# Nanobody substitutions against a phosphopantetheine-binding protein

The target is a phosphopantetheine-binding protein from Actinomycetes.

Target sequence: MSDDTGSAIDALDAAEFPLTRESVVADIAEVLGVERQAVTGGTDLIDHGLDSIRTMYLVEKWQALGVDIQFFDLVDDSTVDGWWRALEAKMKDGGGES

Starting nanobody, numbered sequentially along the chain: QVQLVESGGGSAQPGGSLRLSCAVSGSISGFIVLGWFRQAPGKQRELVARIASTNGYINYADSVKGRFTISRDNGWNTVYLQSNSLKPEDSAVYYCNVIDFPSPPTGPEKYWGQGTQVTVSS

Predicted starting complex, target first:
């Protein structure tokens, strides 16, 4: 599942939301350089090497997908669960209407 | 390097249609967001439509929803913008854009085409 993704999505149901919890965990693991299983809901991202550069990288990536997430939405809770709740809220509030 | 070449611009009457194409060449790795922006004289460049290569999620500007459709071929070598029900307000230079996220935490790389003019008579 990689380079062929675009054709199947257009021929089938298009993704309803730009992110899933699983894709967010994968993005976080990638920027931290760790395996996905090391990234759990309670993982403290600061303790695992997250810095402002990596955070802005993620913010920009998720913004490019159309999610109205800002750096300040993420700074109060540095856990994976906290970040997912913030992202989910932005997708449901902004993406709930056509 | 990524290179983008737009085509399909031209003149249209109100209510008409144009199909814009963007040929994408070069090496693209990692995450890709492809889109169309436009800029009218004296105005700032604005998003028209974009599509994510990861899952096909599409985002349209409110001003074009229901009238414009973004699409691409299977290999992401060409991105299209089918522009229907054209209005004089749609007159602008249309730019193809690719955002590549090649290696975290390296910032995104953004590529722009030279633009193609769309003119809808008033």
């Amino acid at each position: 599942m990689s380079d062929d993704t675009g054709s199947a999505i257009d021929a089938l149901d298009a993704a309803e939301f730009p992110l899933t919890r699983e894709s967010v965990v994968a993005d976080i693991a990638e920027v931290l350089g760790v395996e996905r299983q090391a990234v759990t809901g309670g993982t403290d991202l600061i303790d695992h090497g997250l810095d402002s550069i990596r955070t802005m990288y993620l913010v920009e990536k998720w913004q490019a997908l159309g999610v109205d997430i800002q750096f300040f939405d993420l700074v109060d809770d540095s856990t994976v669960d906290g970040w997912w709740r913030a992202l989910e809220a932005k997708m449901k509030d902004g993406g709930g209407e056509s | 390097q990524v290179q983008l070449v737009e085509s399909g611009g031209g003149s249209a009457q109100p209510g008409g249609s144009l199909r814009l194409s963007c040929a994408v060449s070069g090496s693209i790795s990692g995450f890709i967001v492809l889109g169309w922006f436009r800029q009218a004289p004296g105005k700032q460049r604005e998003l028209v439509a974009r599509i994510a290569s990861t899952n096909g999620y599409i985002n349209y500007a409110d001003s074009v929803k229901g009238r414009f459709t973004i699409s691409r071929d299977n290999g992401w070598n060409t991105v299209y913008l089918q522009s229907n029900s054209l209005k004089p307000e749609d007159s602008a230079v249309y730019y193809c854009n690719v955002i590549d996220f090649p290696s975290p935490p390296t910032g995104p790389e953004k590529y722009w085409g030279q633009g193609t003019q769309v003119t809808v008579s008033s």

All structures and binding effects described here were predicted by computation, and none was measured.

## 1. Arg50→Ser

In the starting design, which served as the first reference, Arg50 of the nanobody's CDR2 hydrogen-bonded to the backbone of target Ala64. With serine there, computed binding went up, and the mutant became the reference. Ser50 only grazed Ala64, and the pose shifted. The long arginine may have held the nanobody in a less favorable position than its hydrogen bond could justify.

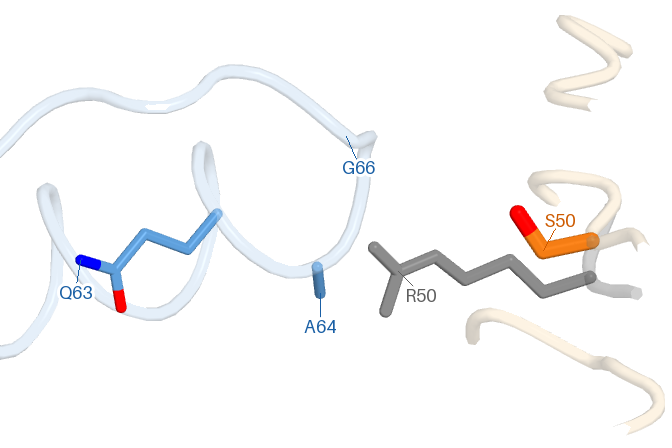
Arg50→Ser near target Gln63, Ala64 and Gly66, with the old side chain gray, the new one orange and target residues blue. The close-ups each come from a single predicted structure, whose polar contacts are dashed; the description keeps to bonds found in a majority of the models.

## 2. Phe31→Ile and Asn59→Gly

Phe31 in CDR1 lay against target Lys61 and Leu65, while Asn59 in CDR2 brushed target Leu65 and Gly66. The modelled interaction got much weaker, and the pair was dropped. No reliable pose emerged. Isoleucine may cover that helical surface less well than a flat ring, although the glycine could also have loosened CDR2.

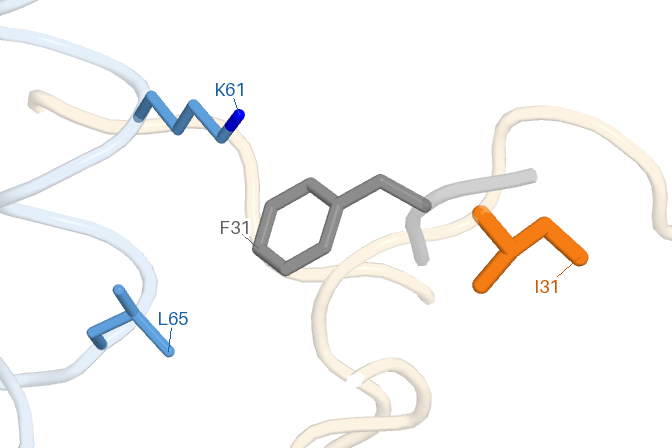
Phe31→Ile, laid onto the reference pose, with target Lys61 and Leu65.

## 3. Pro104→Lys

Pro104 in CDR3 rested on target Glu30, Val31 and Tyr57. Lysine was predicted to be deleterious and was not kept. It found no steady partner, and in the shifted pose the nanobody's Pro102 backbone and Pro105 engaged target Tyr57. These additions apparently could not replace a compact ring seated on a largely nonpolar patch.

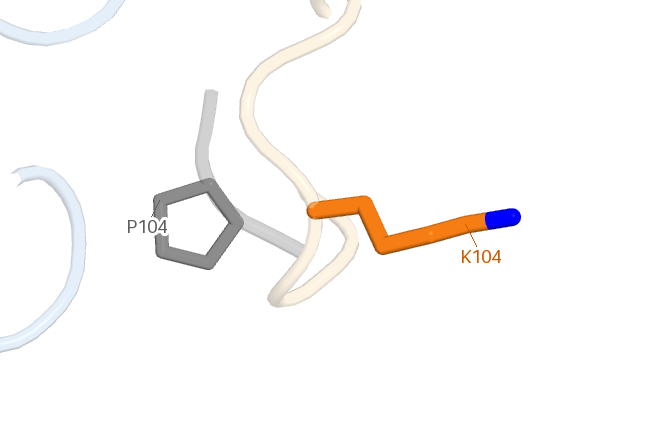
Pro104→Lys, with the old binder laid onto the new pose and no target residue close enough to draw.

## 4. Pro105→Ile

The next CDR3 residue, Pro105, packed against target Ile53 and Arg54. Isoleucine left computed binding essentially unchanged, so the reference stood. Ile105 made no lasting contact. As the pose moved, the nanobody's Pro104 lost target Glu30, while its Phe101 gained a backbone hydrogen bond to target Tyr57. Either the changes balanced or Pro105 had contributed little.

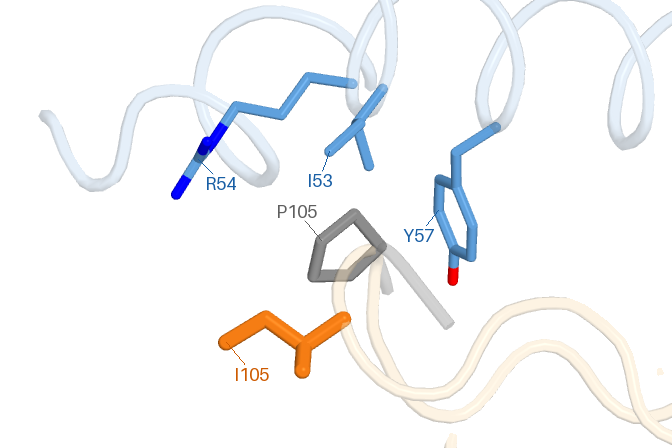
Pro105→Ile with target Ile53, Arg54 and Tyr57.

## 5. Ala52→Leu and Tyr57→Phe

In CDR2, Ala52 just reached target Leu65, and the nanobody's Tyr57 lay along target loop residues Glu16, Phe17 and Pro18. Computed binding went down, and neither substitution was retained. Yet Leu52 packed against target Pro18 and Leu65, and Phe57 added target Ala15 to the ring's contacts. In CDR3, Pro105 gained target Tyr57 while Phe101 lost target Glu60. Extra bulk or the missing hydroxyl may have been costly, but the contacts give no clear explanation.

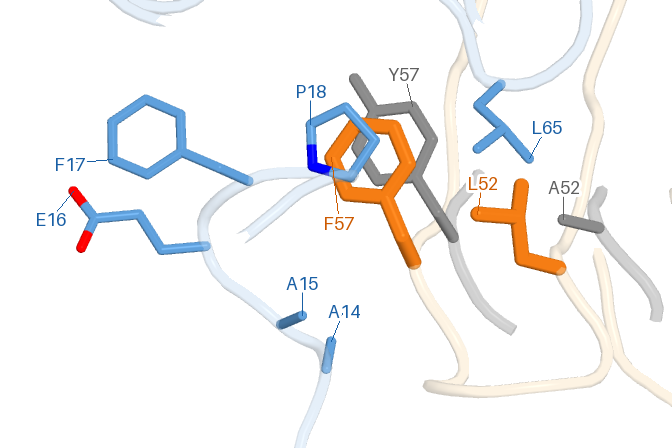
Ala52→Leu and Tyr57→Phe with target Ala14 through Pro18 and Leu65.

## 6. Pro104→Gln

Glutamine replaced the CDR3 proline that sat on target Glu30, Val31 and Tyr57. The modelled interaction weakened, and the proline stayed. Gln104 held no steady contact, and the pose shifted, bringing the nanobody's Pro108 onto target Tyr57. Since a neutral side chain fared like lysine, the likely cause was loss of proline's packing or backbone restraint rather than charge.

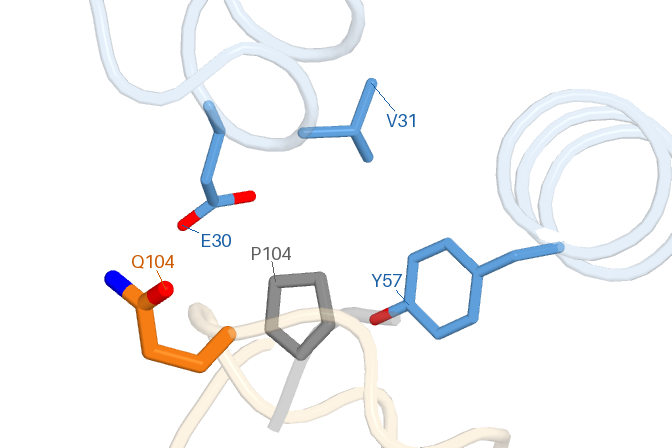
Pro104→Gln with target Glu30, Val31 and Tyr57.

## 7. Phe31→Arg and Thr106→Val

This mutant altered Phe31, the CDR1 ring on target Lys61 and Leu65, and Thr106 in CDR3, which skimmed target Tyr57. The pair was predicted to be strongly deleterious and was discarded. The complex could not be placed with confidence. Arginine would bring positive charge beside Lys61 and remove the aromatic cover, as isoleucine had, though Val106 may share the blame.

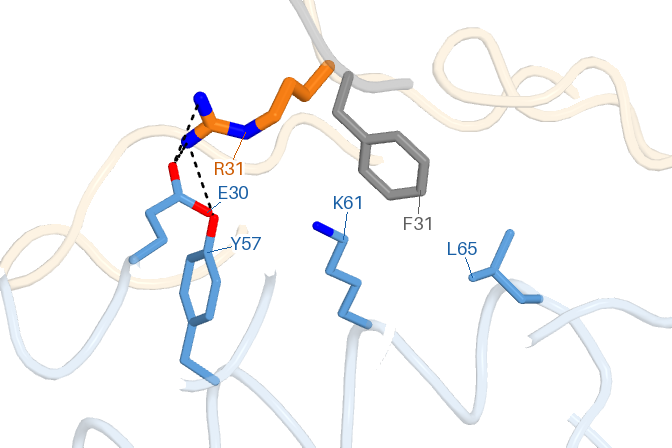
Phe31→Arg with target Glu30, Tyr57, Lys61 and Leu65.

## 8. Ser103→Gly and Pro105→Glu

Within CDR3, Ser103 had only slight contact with target Tyr57, and Pro105 leaned on target Ile53 and Arg54. The modelled interaction got stronger, making this mutant the reference. Glu105 formed a salt bridge with Arg54, and the backbones of Gly103 and Phe101 hydrogen-bonded to target Tyr57. In the new pose, the nanobody's Pro104 traded target Glu30 for Arg54, and its Pro108 reached target Tyr57. Glycine's flexibility plausibly let the loop settle while glutamate paired with the positive charge, but their contributions were not separated.

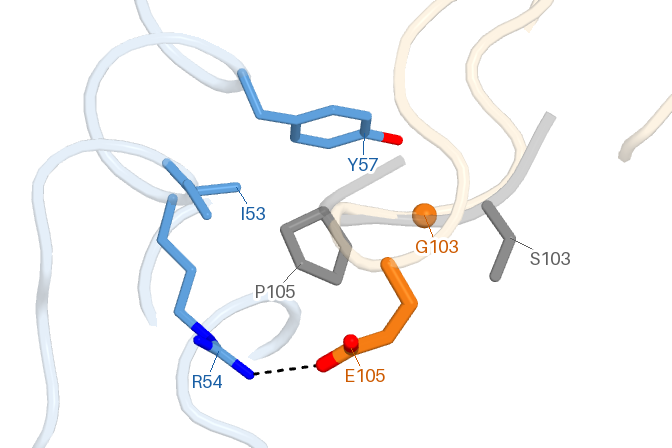
Ser103→Gly and Pro105→Glu with target Ile53, Arg54 and Tyr57.

## 9. Phe101→Leu

Phe101 in CDR3 spanned target Tyr57, Glu60, Lys61 and Ala64, and its backbone hydrogen-bonded to that tyrosine. Computed binding fell sharply with leucine, which was rejected. No dependable pose remained. Being hydrophobic was evidently not enough, and the broad ring was probably needed to cover successive turns of the helix.

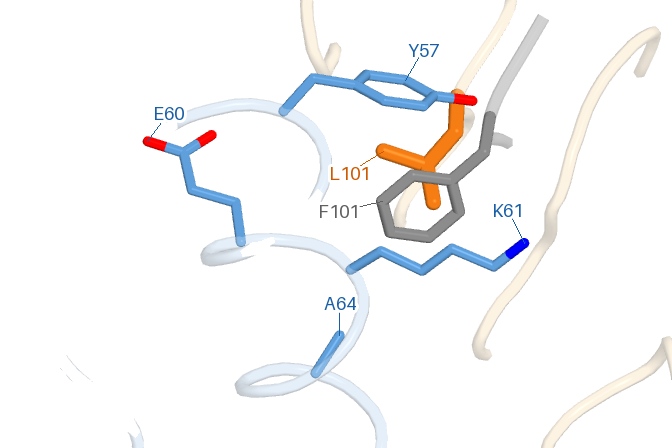
Phe101→Leu with target Tyr57, Glu60, Lys61 and Ala64.

## 10. Phe31→Leu and Asn55→Ala

Phe31 in CDR1 covered target Lys61 and Leu65, and Asn55 in CDR2 hydrogen-bonded to the backbone of target Pro18. Together the substitutions were predicted to be deleterious, so the reference was unchanged. In a shifted pose, Leu31 kept Lys61 but lost Leu65, and Ala55 had no steady partner. Either the reduced packing or the missing hydrogen bond could account for the decline.

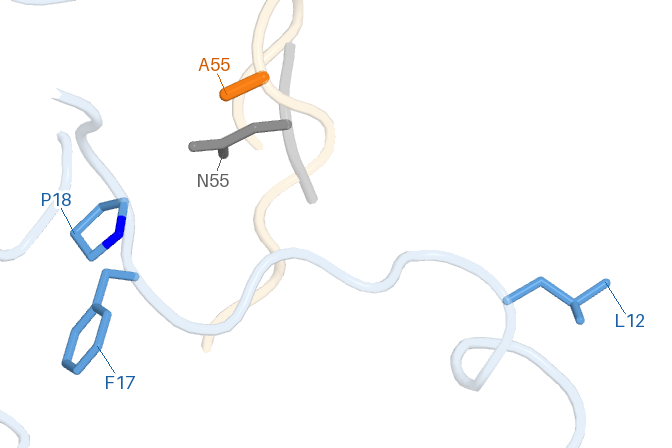
Asn55→Ala with target Leu12, Phe17 and Pro18.

## 11. Thr54→Glu

Thr54 in CDR2 had no consistent contact with the target. Glutamate was predicted to be neutral and was not adopted here. It made no steady contact either, which suggests that this position had little direct role in the interface.

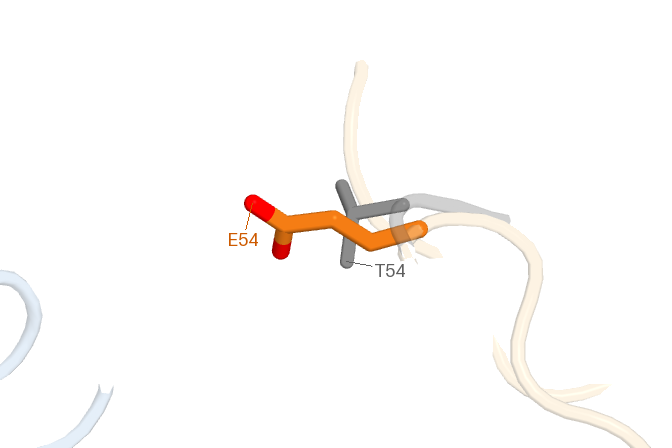
Thr54→Glu, with no target residue close enough to draw.

## 12. Phe101→Tyr and Glu105→Asp

In CDR3, Phe101 lay across target Tyr57, Glu60, Lys61 and Ala64, and Glu105 was paired with target Arg54. The modelled interaction became far weaker, and both original residues stayed. Tyr101 nevertheless preserved the ring's contacts and added a hydrogen bond to the backbone of target Glu60, while Asp105 kept the salt bridge. The contacts do not explain the loss. Burying a hydroxyl or shortening the acid may have carried a hidden cost.

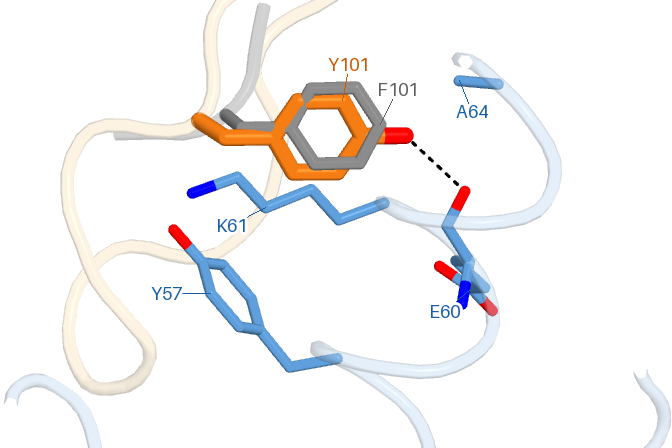
Phe101→Tyr with target Tyr57, Glu60, Lys61 and Ala64.

## 13. Pro104→Glu and Pro108→Asn

CDR3's Pro104 sat against target Val31, Arg54 and Tyr57, and its Pro108 against target Tyr57 and Glu60. Computed binding dropped steeply, and the mutant was set aside. It gave no trustworthy pose. Replacing both rings with polar side chains probably removed packing around the target tyrosine and relaxed the loop, in line with the earlier substitutions at 104.

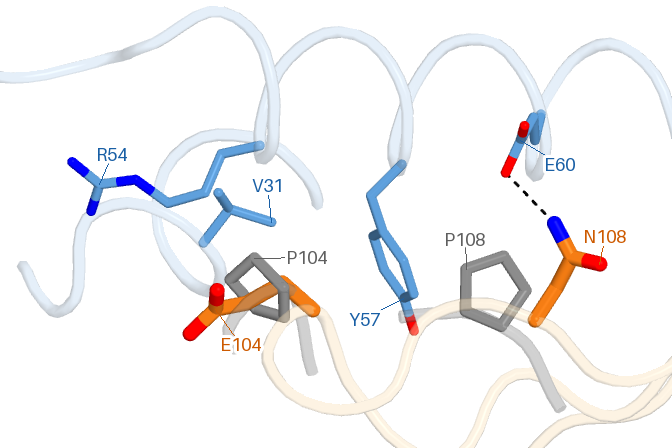
Pro104→Glu and Pro108→Asn with target Val31, Arg54, Tyr57 and Glu60.

## 14. Lys110→His

Lys110, late in CDR3, did not steadily touch the target. With histidine, the modelled interaction was about as strong as before, and the reference stood. The pose shifted, but His110 also lacked a partner, as might be expected of a position outside the contact surface.

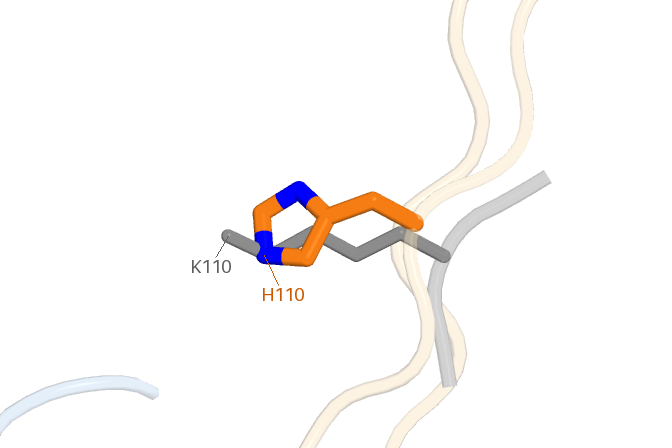
Lys110→His, with no target residue near enough to show.

## 15. Val33→Glu and Tyr57→Ala

Val33 in CDR1 packed against target Ala64, and the nanobody's Tyr57 in CDR2 covered the target loop from Ala15 to Pro18. The prediction for this pair was strongly deleterious, and it went no further. No convincing pose was found. A carboxylate would be poorly suited to Ala64's methyl group, and alanine would leave the loop uncovered, so either could have been responsible.

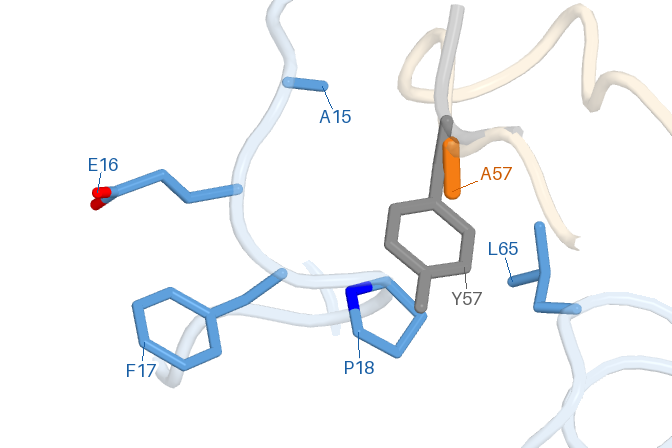
Tyr57→Ala, laid onto the reference pose, with target Ala15 through Pro18 and Leu65.

## 16. Thr54→Glu and Glu109→Leu

Neither Thr54 in CDR2 nor Glu109 in CDR3 had a steady target contact. The combination was predicted to be beneficial and became the reference. Leu109 still had no steady partner, and Glu54 lay near the like charge of target Asp27, so the contacts do not account for the gain. Because Thr54→Glu alone had been neutral on the same reference, Leu109 was probably responsible, by itself or with Glu54, perhaps through an effect on CDR3's shape.

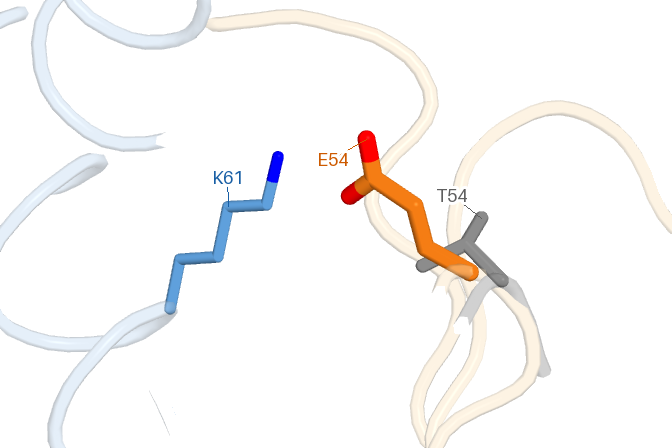
Thr54→Glu with target Lys61.

## 17. Tyr57→Phe and Ile99→Phe

The nanobody's Tyr57 in CDR2 rested on target Ala15 through Pro18, while Ile99 in CDR3 lightly touched target Ala64. Computed binding went down a long way, and the reference was kept. The pose was too uncertain to interpret. A ring at 99 may have crowded the interface, but Phe57 had also appeared in an earlier weakened mutant, so the lost hydroxyl remained a suspect.

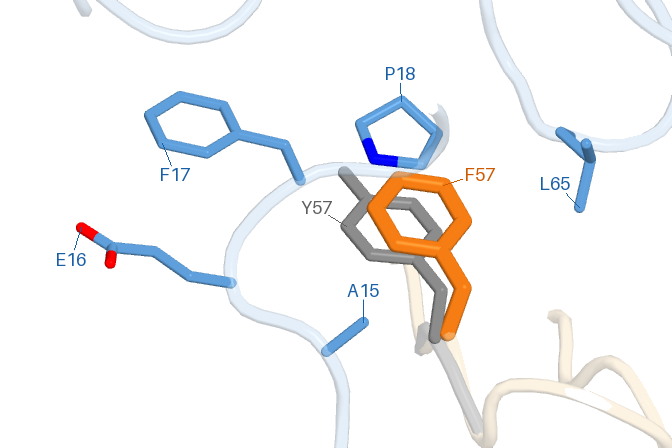
Tyr57→Phe, laid onto the reference pose, with target Ala15 through Pro18 and Leu65.

## 18. Asn55→Gln and Pro104→Lys

Asn55 in CDR2 packed on target Ala15, shared a backbone-to-backbone hydrogen bond with it, and also bonded to the backbone of target Pro18. Pro104 in CDR3 sat on target Val31, Arg54 and Tyr57. The modelled interaction weakened greatly, and the pair was rejected. No reliable pose was obtained. Lys104 had already been unfavorable alone in an earlier reference, and the longer glutamine may also have misplaced the amide at 55.

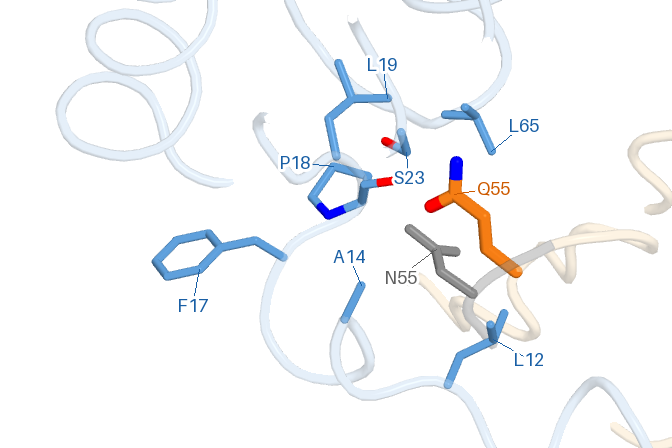
Asn55→Gln with target Leu12, Ala14, Phe17, Pro18, Leu19, Ser23 and Leu65.

## The final design

The best design was mutant 16, carrying Arg50→Ser, Thr54→Glu, Ser103→Gly, Pro105→Glu and Glu109→Leu. Its computed binding was far above that of the start, and its interface was modelled with confidence.

Final sequence: QVQLVESGGGSAQPGGSLRLSCAVSGSISGFIVLGWFRQAPGKQRELVASIASENGYINYADSVKGRFTISRDNGWNTVYLQSNSLKPEDSAVYYCNVIDFPGPETGPLKYWGQGTQVTVSS

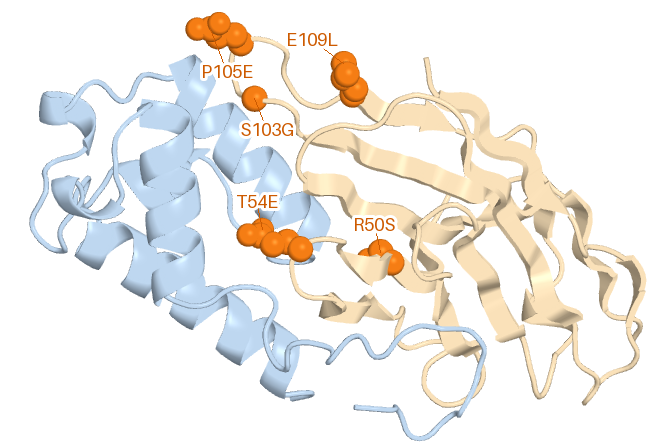
The whole final complex, with the target pale blue, the nanobody pale orange and side chains that differ from the start as orange spheres.

## What this target wants from a binder

The predictions favor nonpolar cover along the target helix bearing Tyr57, Glu60, Lys61, Ala64 and Leu65. The nanobody supplied this with Phe101 and Phe31, supported by Val33 and Pro108. The clearest evidence was for the ring at 101, where leucine alone was very costly. The other positions were changed only in pairs.

Around target Val31, Arg54 and Tyr57, the models favor proline at binder position 104, flanked by Gly103 for a backbone hydrogen bond and Glu105 for a salt bridge. The target loop from Ala15 to Pro18 was best served by the nanobody's Tyr57 and the short amide of Asn55, though again no single substitution tested them. Serine was preferred to arginine at binder position 50, and Leu109 with Glu54 helped for reasons the contacts did not reveal.

The predictions argue against flexible polar side chains at 104, against trading away the aromatic rings, and against assuming that an added contact or a conservative substitution will help. The final model still placed the nanobody's Glu54 near target Asp27 and its framework Asp62 near target Glu97, and whether relieving those like-charge pairs would raise computed binding further remains open.